Minibinder design against a CAP domain-containing protein from Lacrimispora indolis

Target sequence: MMKKTAGILSGMLVLSLLNAPDGWASSLQAAPEIVNVSESSDPLLSRKASHEKEIADLINAEREKQSLPAFTVTPSLSGLAGIRAEEASLYFSHTRPNGTSCFTVLSENGVDYQRAGENLALGQGTPEGAVKDWMNSDPHRKNILSQDFEEIGISCYHINESNYWVLIFVKQQL

Starting binder sequence: QDEEEDDDDFYFQPDKKLNGLMRAFLRMHAKLKSSNPTPRQKKRFAKIYGKLESYLENNDVDPEFKSAMRHFRKKYKKVMKQ

Predicted starting complex, target first:
């Protein structure tokens, strides 16, 4: 199981649907060739990963303009952002579909934080569009330029011809 | 937003009506984009869109919804040109 590839592309906290080539055995590896392209070569997953990397680069460029340290992108937080992005596709809100704060996704998964934040966006077709919209919104820009967070999780979820973009910002409890 | 400034504060749920309209809009857009909409389907789609616009004109909503609506407007126009 290529956990690394899945963790990078789909978020580590969401159950990986992958049986990557290492899932082996599975198809007949015959030969190889293609084993196929199973999940790890899914073009939608590659675009998701590319979008998430570009979001990180754009946000850290905005921080650099303000002489702020770059956020560290943390794979496990990006997995939690993936859970939130799927939830936001069901109910677009900082309140989860079960009625709790979006931050319960952190505590339920063992993240002990001193501070946390969330930015959401829906409908932008590109990373640049999402970051532009956030930077043109005072509360969203405040999170991106905050000195109170150190780590970020990022997810883009595409469904029904729309993108849901989620940032989770964290300062861990010491 | 309001949660990103504070630690673990809860938010009560935003308006379920707005979310219901947004989901109805997106589902109908996906259906109509993949087929040639009939005049009746366009009329129904226009009603859903009109309710979304009216809601946003008559209510304070978080910035995410205003931003999403710009993109919904593009989707709407594209279907109605078919």
């Amino acid at each position: 199981m290529m956990k690394k590839t899945a963790g990078i592309l789909s978020g580590m906290l969401v159950l990986s649907l992958l049986n990557a080539p290492d899932g082996w055995a599975s198809s007949l590896q015959a030969a190889p060739e293609i084993v196929n392209v199973s999940e790890s070569s899914d073009p939608l997953l590659s675009r998701k990963a590319s979008h998430e990397k570009e979001i990180a680069d754009l946000i850290n460029a905005e921080r650099e303009k303000q002489s702020l340290p770059a956020f560290t992108v943390t794979p496990s937080l990006s997995g939690l952002a993936g859970i939130r992005a799927e939830e936001a596709s069901l109910y677009f809100s900082h309140t989860r579909p079960n009625g709790t704060s979006c931050f319960t996704v952190l505590s339920e998964n063992g993240v002990d934080y001193q501070r946390a934040g969330e930015n959401l966006a829906l409908g932008q077709g590109t990373p640049e569009g999402a970051v532009k919209d956030w930077m043109n919104s005072d509360p969203h820009r405040k999170n991106i330029l905050s000195q109170d967070f150190e780590e970020i999780g990022i997810s883009c979820y595409h469904i029904n011809e729309s993108n849901y973009w989620v940032l989770i910002f964290v300062k861990q409890q010491l | 937003q309001d949660e990103e400034e504070d630690d673990d504060d809860f938010y009560f749920q935003p308006d379920k009506k707005l979310n219901g309209l947004m989901r109805a809009f997106l589902r109908m857009h996906a259906k109509l984009k993949s087929s040639n909409p009939t005049p009746r389907q366009k009329k129904r789609f226009a009603k859903i869109y009109g309710k979304l616009e009216s809601y946003l004109e008559n209510n304070d909503v978080d910035p995410e919804f205003k931003s999403a609506m710009r993109h919904f407007r593009k989707k709407y126009k594209k279907v109605m040109k078919q």

The site on the target runs from the Tyr91–Phe92 loop, across Leu122 on a strand, to the loop around Glu161, with Asp133 and His140 on helices. Binder helix 1 meets Tyr91, Phe92 and Glu161, while helix 3 meets Phe92, Leu122, Asp133 and His140. All structures and binding effects here are computed, not measured. Each mutant is built on the best design so far, called the template. The binder has 82 residues, so higher numbers always belong to the target.

1. Binder Arg27, a helix 1 residue with no steady target contact, changes to Asn. With this replacement, the binder is predicted to grip the target better. Asn27 makes no steady contact either, but the pose shifts: binder Asp15 meets Ser93, Pro63 meets His140 and His71 hydrogen-bonds to Ser162, while Arg23 loses its bond to the Leu90 backbone. Any benefit seems indirect. This mutant becomes the template.

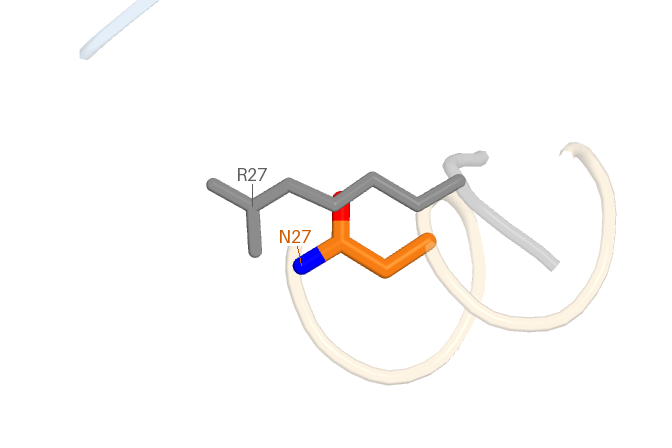
Arg27 to Asn, with the old side chain gray and the new one orange; target residues, blue in these close-ups, are too distant to appear here. In every panel, a dashed line is a polar contact in that particular model; the description keeps to bonds found in a majority of the models.

2. The replacements are His29 to Arg, Ser34 to Lys and Lys75 to Gln. His29 grazes target Glu161, Ser34 has no steady contact, and Lys75, in helix 3, hydrogen-bonds to the Glu161 backbone. By the model's reckoning, this mutant is a stronger binder than the template. Arg29 now bonds to that backbone, Gln75 only brushes Gly123, and Lys34 stays free. Binder Leu26 settles on Leu122, and Arg23 regains Leu90. A long, positive side chain at 29 plausibly suits this acidic loop, though no single replacement can take the credit. All three carry forward into the new template.

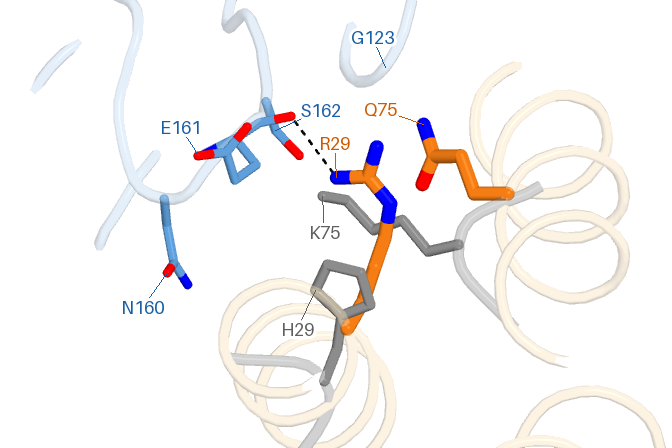
Lys75 to Gln and His29 to Arg, beside target Gly123, Asn160, Glu161 and Ser162.

3. This mutant combines Arg23 to Gln, Glu64 to Asp and His71 to Glu. Arg23 bonds to the target's Leu90 backbone. In helix 3, Glu64 lies against Phe92 and His140 and hydrogen-bonds to His94 and His140, while His71 rests on Gly123 and Gln124 and bonds to Asp133. The combination is likely detrimental to binding. Gln23 switches to the Ser89 backbone, Asp64 keeps its hydrogen bonds, and Glu71 brings a negative charge close to Asp133. Repulsion there may contribute, but the effects are not separated.

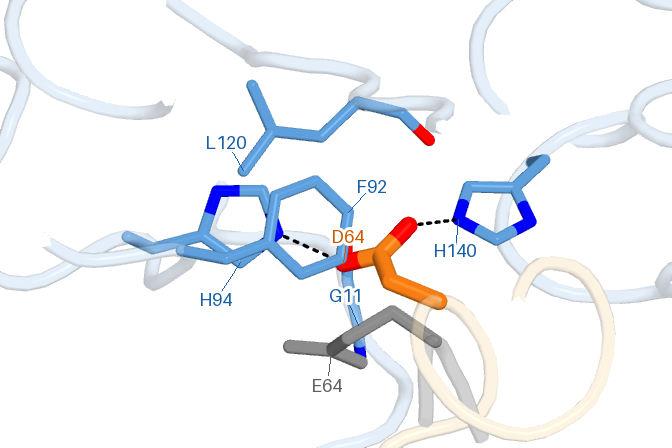
Glu64 to Asp near target Phe92, His94, Leu120 and His140, with the old binder laid onto the new pose.

4. Glu64, the partner of target Phe92, His94 and His140, changes to Asp on its own. With Asp64, the binder is expected to hold the target less well. It still bonds to both histidines and touches Phe92, but packs against Leu120 instead of His140. Asp is one methylene shorter, so keeping those bonds may draw the binder into a less favorable pose.

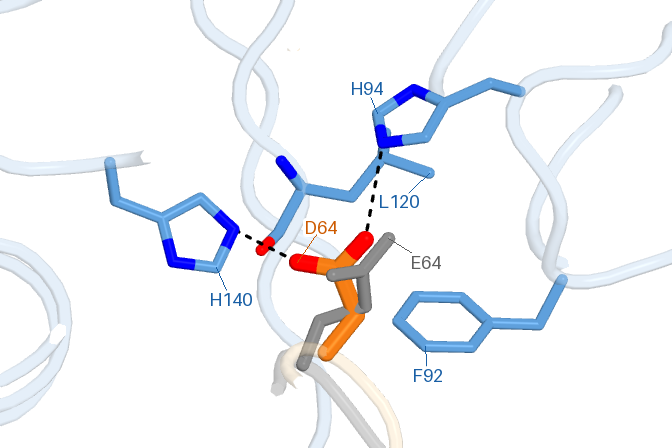
Glu64 to Asp among target Phe92, His94, Leu120 and His140.

5. Ser67, which sits in helix 3 against target Asp133, changes to Arg. The model makes this mutant a far weaker binder than the template. It finds no reliable pose, so the new contacts are unknown. Although Arg could in principle pair with Asp133, the space may be too tight for so large a side chain.

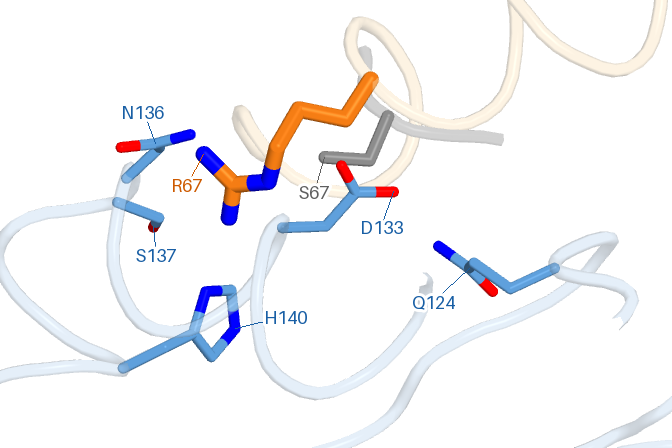
Ser67 to Arg, laid onto the template's pose near target Gln124, Asp133, Ser137 and His140.

6. Asp15 to Met and Pro63 to Glu accompany Glu64 to Asp. Loop residue Asp15 bonds through its backbone to target Tyr91, Pro63 in helix 3 skims Ser137, Pro139 and His140, and Glu64 holds the histidine pair. Together they are likely neutral for binding. Met15 lies on Tyr91 and Ser93, Glu63 meets Pro139, and Asp64 keeps its bonds without packing on Leu120. The added packing may offset the cost of Asp64. The template stays.

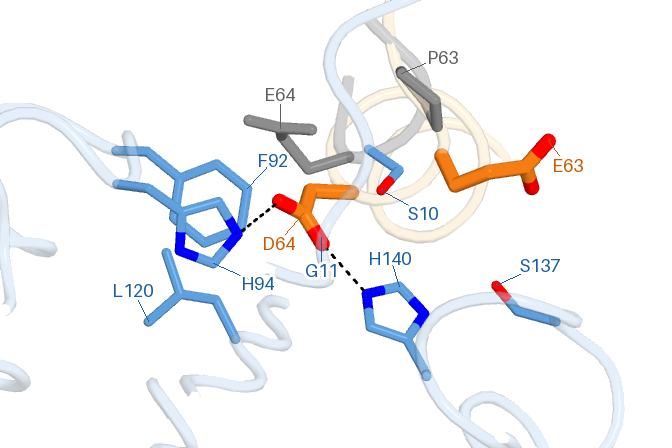
Glu64 to Asp and Pro63 to Glu near target Phe92, His94, Ser137 and His140, with the old binder laid onto the new pose.

7. Met22 to Leu and Lys33 to Leu join Glu64 to Asp. In helix 1, Met22 rests on target Phe92 and Lys33 forms a salt bridge with Glu161; Glu64 bonds to His94 and His140. With these replacements, the predicted grip is worse. Leu22 touches both Phe92 and Leu122, while binder Leu26 leaves Leu122. Leu33 still touches Glu161 but cannot pair with its charge. The lost salt bridge may matter, though Asp64 alone could explain the decline.

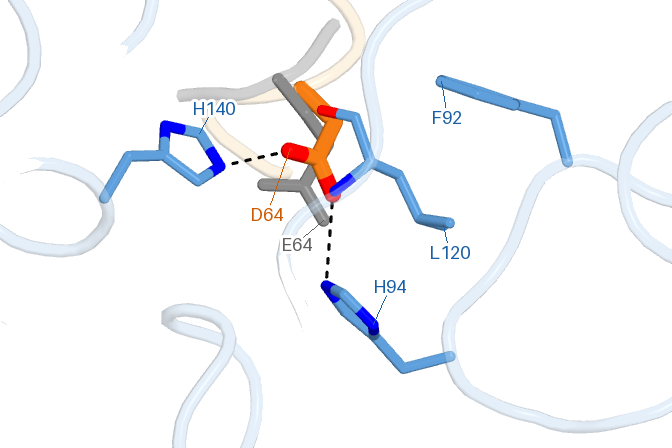
Glu64 to Asp beside target Phe92, His94, Leu120 and His140, with the old binder laid onto the new pose.

8. Asp62, a binder loop residue without a steady target contact, changes to Glu. By the model's reckoning, this mutant binds about as well as the template. Glu62 also stays clear of the target, and keeping the same charge probably leaves little to change.

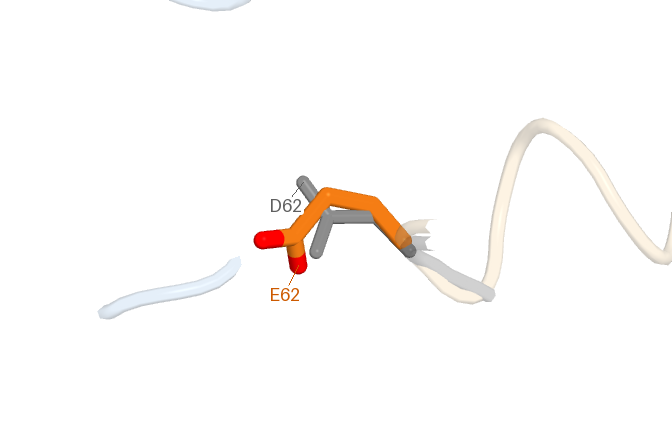
Asp62 to Glu, with no target residue near enough to draw.

9. Pro63, in light contact with target Ser137, Pro139 and His140, changes to Glu alone. The replacement is likely neutral for binding. Glu63 packs against Ser137 and Pro139, and binder Ser67 gains hydrogen bonds to Gln124 and Asp133. This edge of the site seems to accept a flexible polar side chain without rewarding it. Pro63 stays.

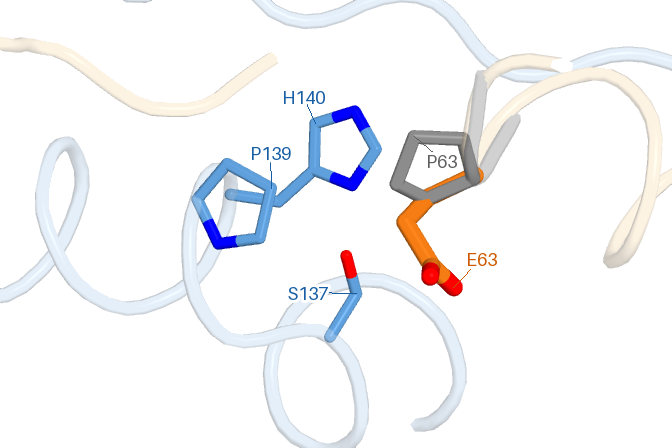
Pro63 to Glu beside target Ser137, Pro139 and His140.

10. Pro63, skimming the same target residues, changes to Phe. With Phe63, the modelled grip is weaker. The ring lies against Asp133 and Ser137, and although new hydrogen bonds form elsewhere, the binder loses its Asp15–Tyr91, Leu26–Leu122 and Asn27–Asn160 contacts. A rigid, hydrophobic ring probably suits this polar edge less well than Pro or Glu does.

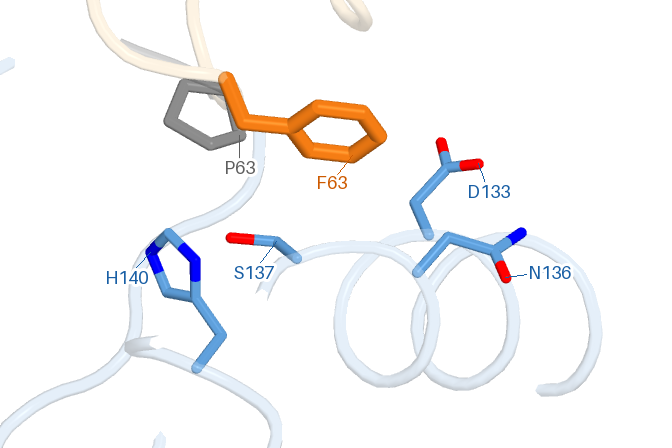
Pro63 to Phe near target Asp133, Asn136, Ser137 and His140, with the old binder laid onto the new pose.

11. Met22 to Leu, Glu64 to Asp and His71 to Glu come together. Met22 touches target Phe92, Glu64 bonds to the histidine pair, and His71 bonds to Asp133. The model rates this mutant a much weaker binder than the template. Leu22 reaches Leu122 as Leu26 leaves it, Asp64 meets Leu120, and Glu71 again lies near Asp133. The drop exceeds that of mutant 7, which shares Leu22 and Asp64. This is consistent with charge repulsion at 71, though Glu71 is never tested alone.

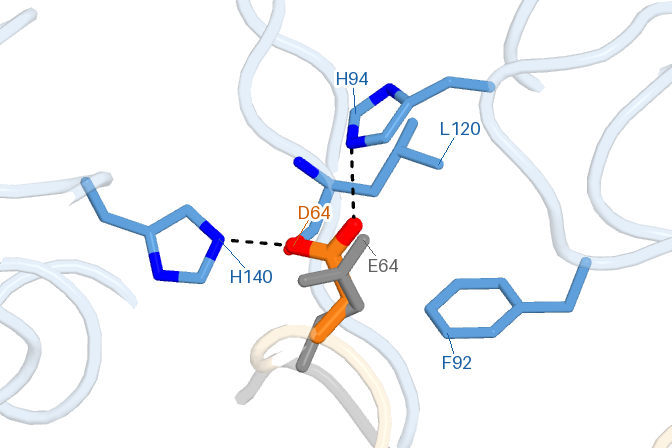
Glu64 to Asp with target Phe92, His94, Leu120 and His140.

12. Phe72, the helix 3 ring resting on target Leu122, changes to Trp. This is likely very detrimental to binding. Trp72 still touches Leu122, but the pose shifts, and binder Met22 takes over from Leu26 on that leucine. The larger ring probably disturbs a close hydrophobic fit.

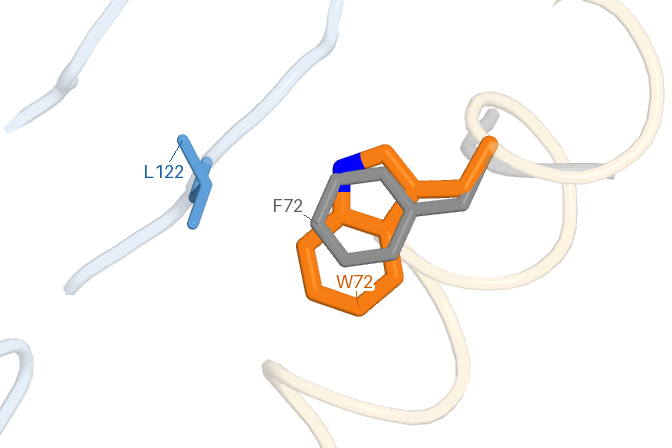
Phe72 to Trp at target Leu122, with the old binder laid onto the new pose.

13. The replacements are Tyr11 to His and Asp62 to Glu in binder loops, and Met28 to Lys in helix 1. None of the old residues has a steady target contact. With all three, the predicted grip is about the same. The new side chains also make no steady contact, which may explain the tolerance. The Asp15–Tyr91 and Leu26–Leu122 contacts disappear, so neither looks essential. The template is unchanged.

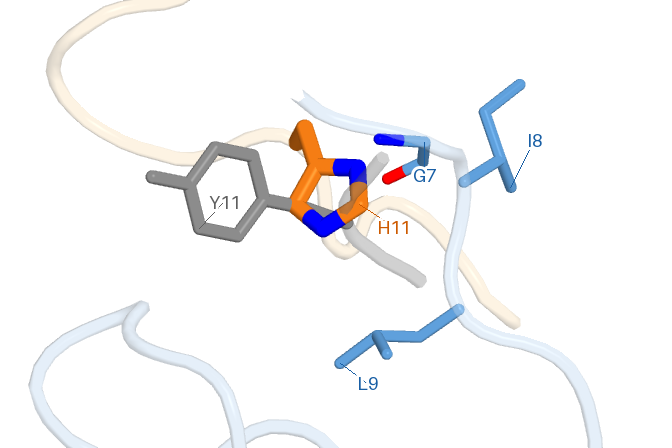
Tyr11 to His near target Gly7, Ile8 and Leu9, with the old binder laid onto the new pose.

14. Arg29, which hydrogen-bonds to the backbone of target Glu161, changes to Glu. By the model's reckoning, this mutant is a weaker binder than the template. Glu29 has no steady contact, and binder Asn27 and Ala30 both let go of Asn160. Glu cannot donate the hydrogen bond and shares the charge of Glu161, which probably loosens this end of helix 1.

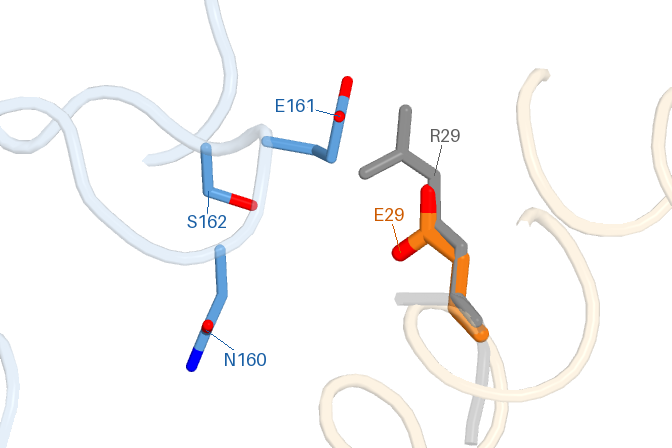
Arg29 to Glu beside target Asn160, Glu161 and Ser162.

15. This mutant has Phe12 to Met, Asn27 to Val and Phe72 to Tyr. Loop residue Phe12 grazes target His94 and Thr95, Asn27 bonds to Asn160 in the template, and Phe72 rests on Leu122. The set is likely highly detrimental to binding. Met12 packs against His94, Val27 loses the hydrogen bond, and Tyr72 adds a contact with Gly123 and a bond to Ser162. Binder Asn19 and Met22 no longer pack against Phe92. As with Trp, extra bulk at 72 may unseat the binder, but the other replacements could share the blame.

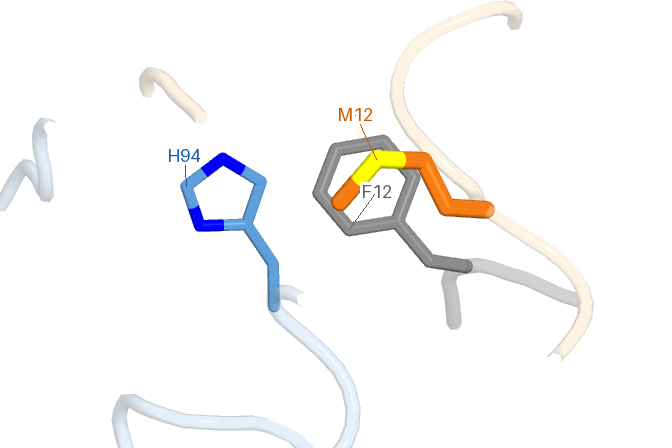
Phe12 to Met at target His94, with the old binder laid onto the new pose.

16. Phe12, lightly touching target His94 and Thr95, changes to Leu. With Leu12, the binder is expected to grip about as well as before. Leu12 only brushes Thr95, suggesting that the ring adds little at this outlying position.

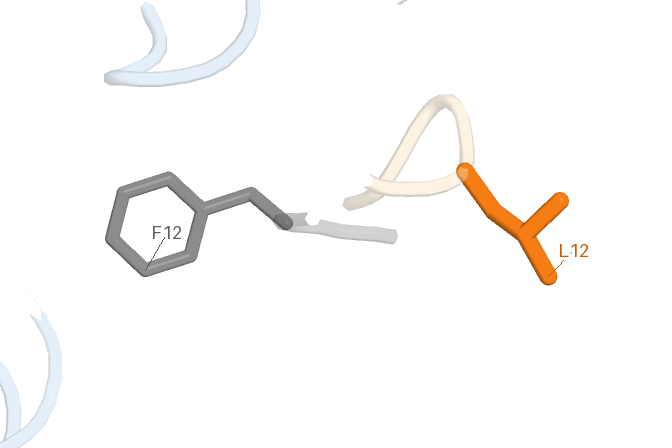
Phe12 to Leu, with the old binder laid onto the new pose and no target residue close enough to show.

The best design is mutant 2, carrying Arg27 to Asn, His29 to Arg, Ser34 to Lys and Lys75 to Gln. It is predicted to bind far better than the starting binder, with a confidently modelled interface.

Final binder sequence: QDEEEDDDDFYFQPDKKLNGLMRAFLNMRAKLKKSNPTPRQKKRFAKIYGKLESYLENNDVDPEFKSAMRHFRKQYKKVMKQ

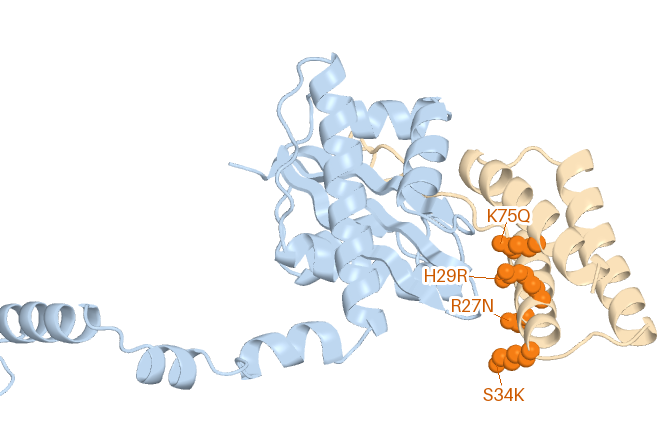
The final complex, with the target pale blue, the binder pale orange and the side chains that differ from the start as orange spheres.

The predictions favor a binder that covers target Phe92 and Leu122 with hydrophobic side chains: Met22 and Phe65 on the former, and Leu26, Ala68 and Phe72 on the latter. Around them, they favor Glu64 at full length for His94 and His140, and a small Ser67 beside Asp133, which also pairs with binder Arg70 and His71. At the Asn160–Glu161 loop, the favored design offers hydrogen-bond donors and positive charge through Asn27, Arg29 and Lys33, while Asn19 and Arg23 bond to the target backbone at Phe92 and Leu90. Binder positions 11, 12, 28 and 62 tolerate the changes tried. The predictions argue against bulk at 63 and 67, a ring larger than Phe at 72, Asp at 64 without compensating changes, and negative charge at 29 and probably 71.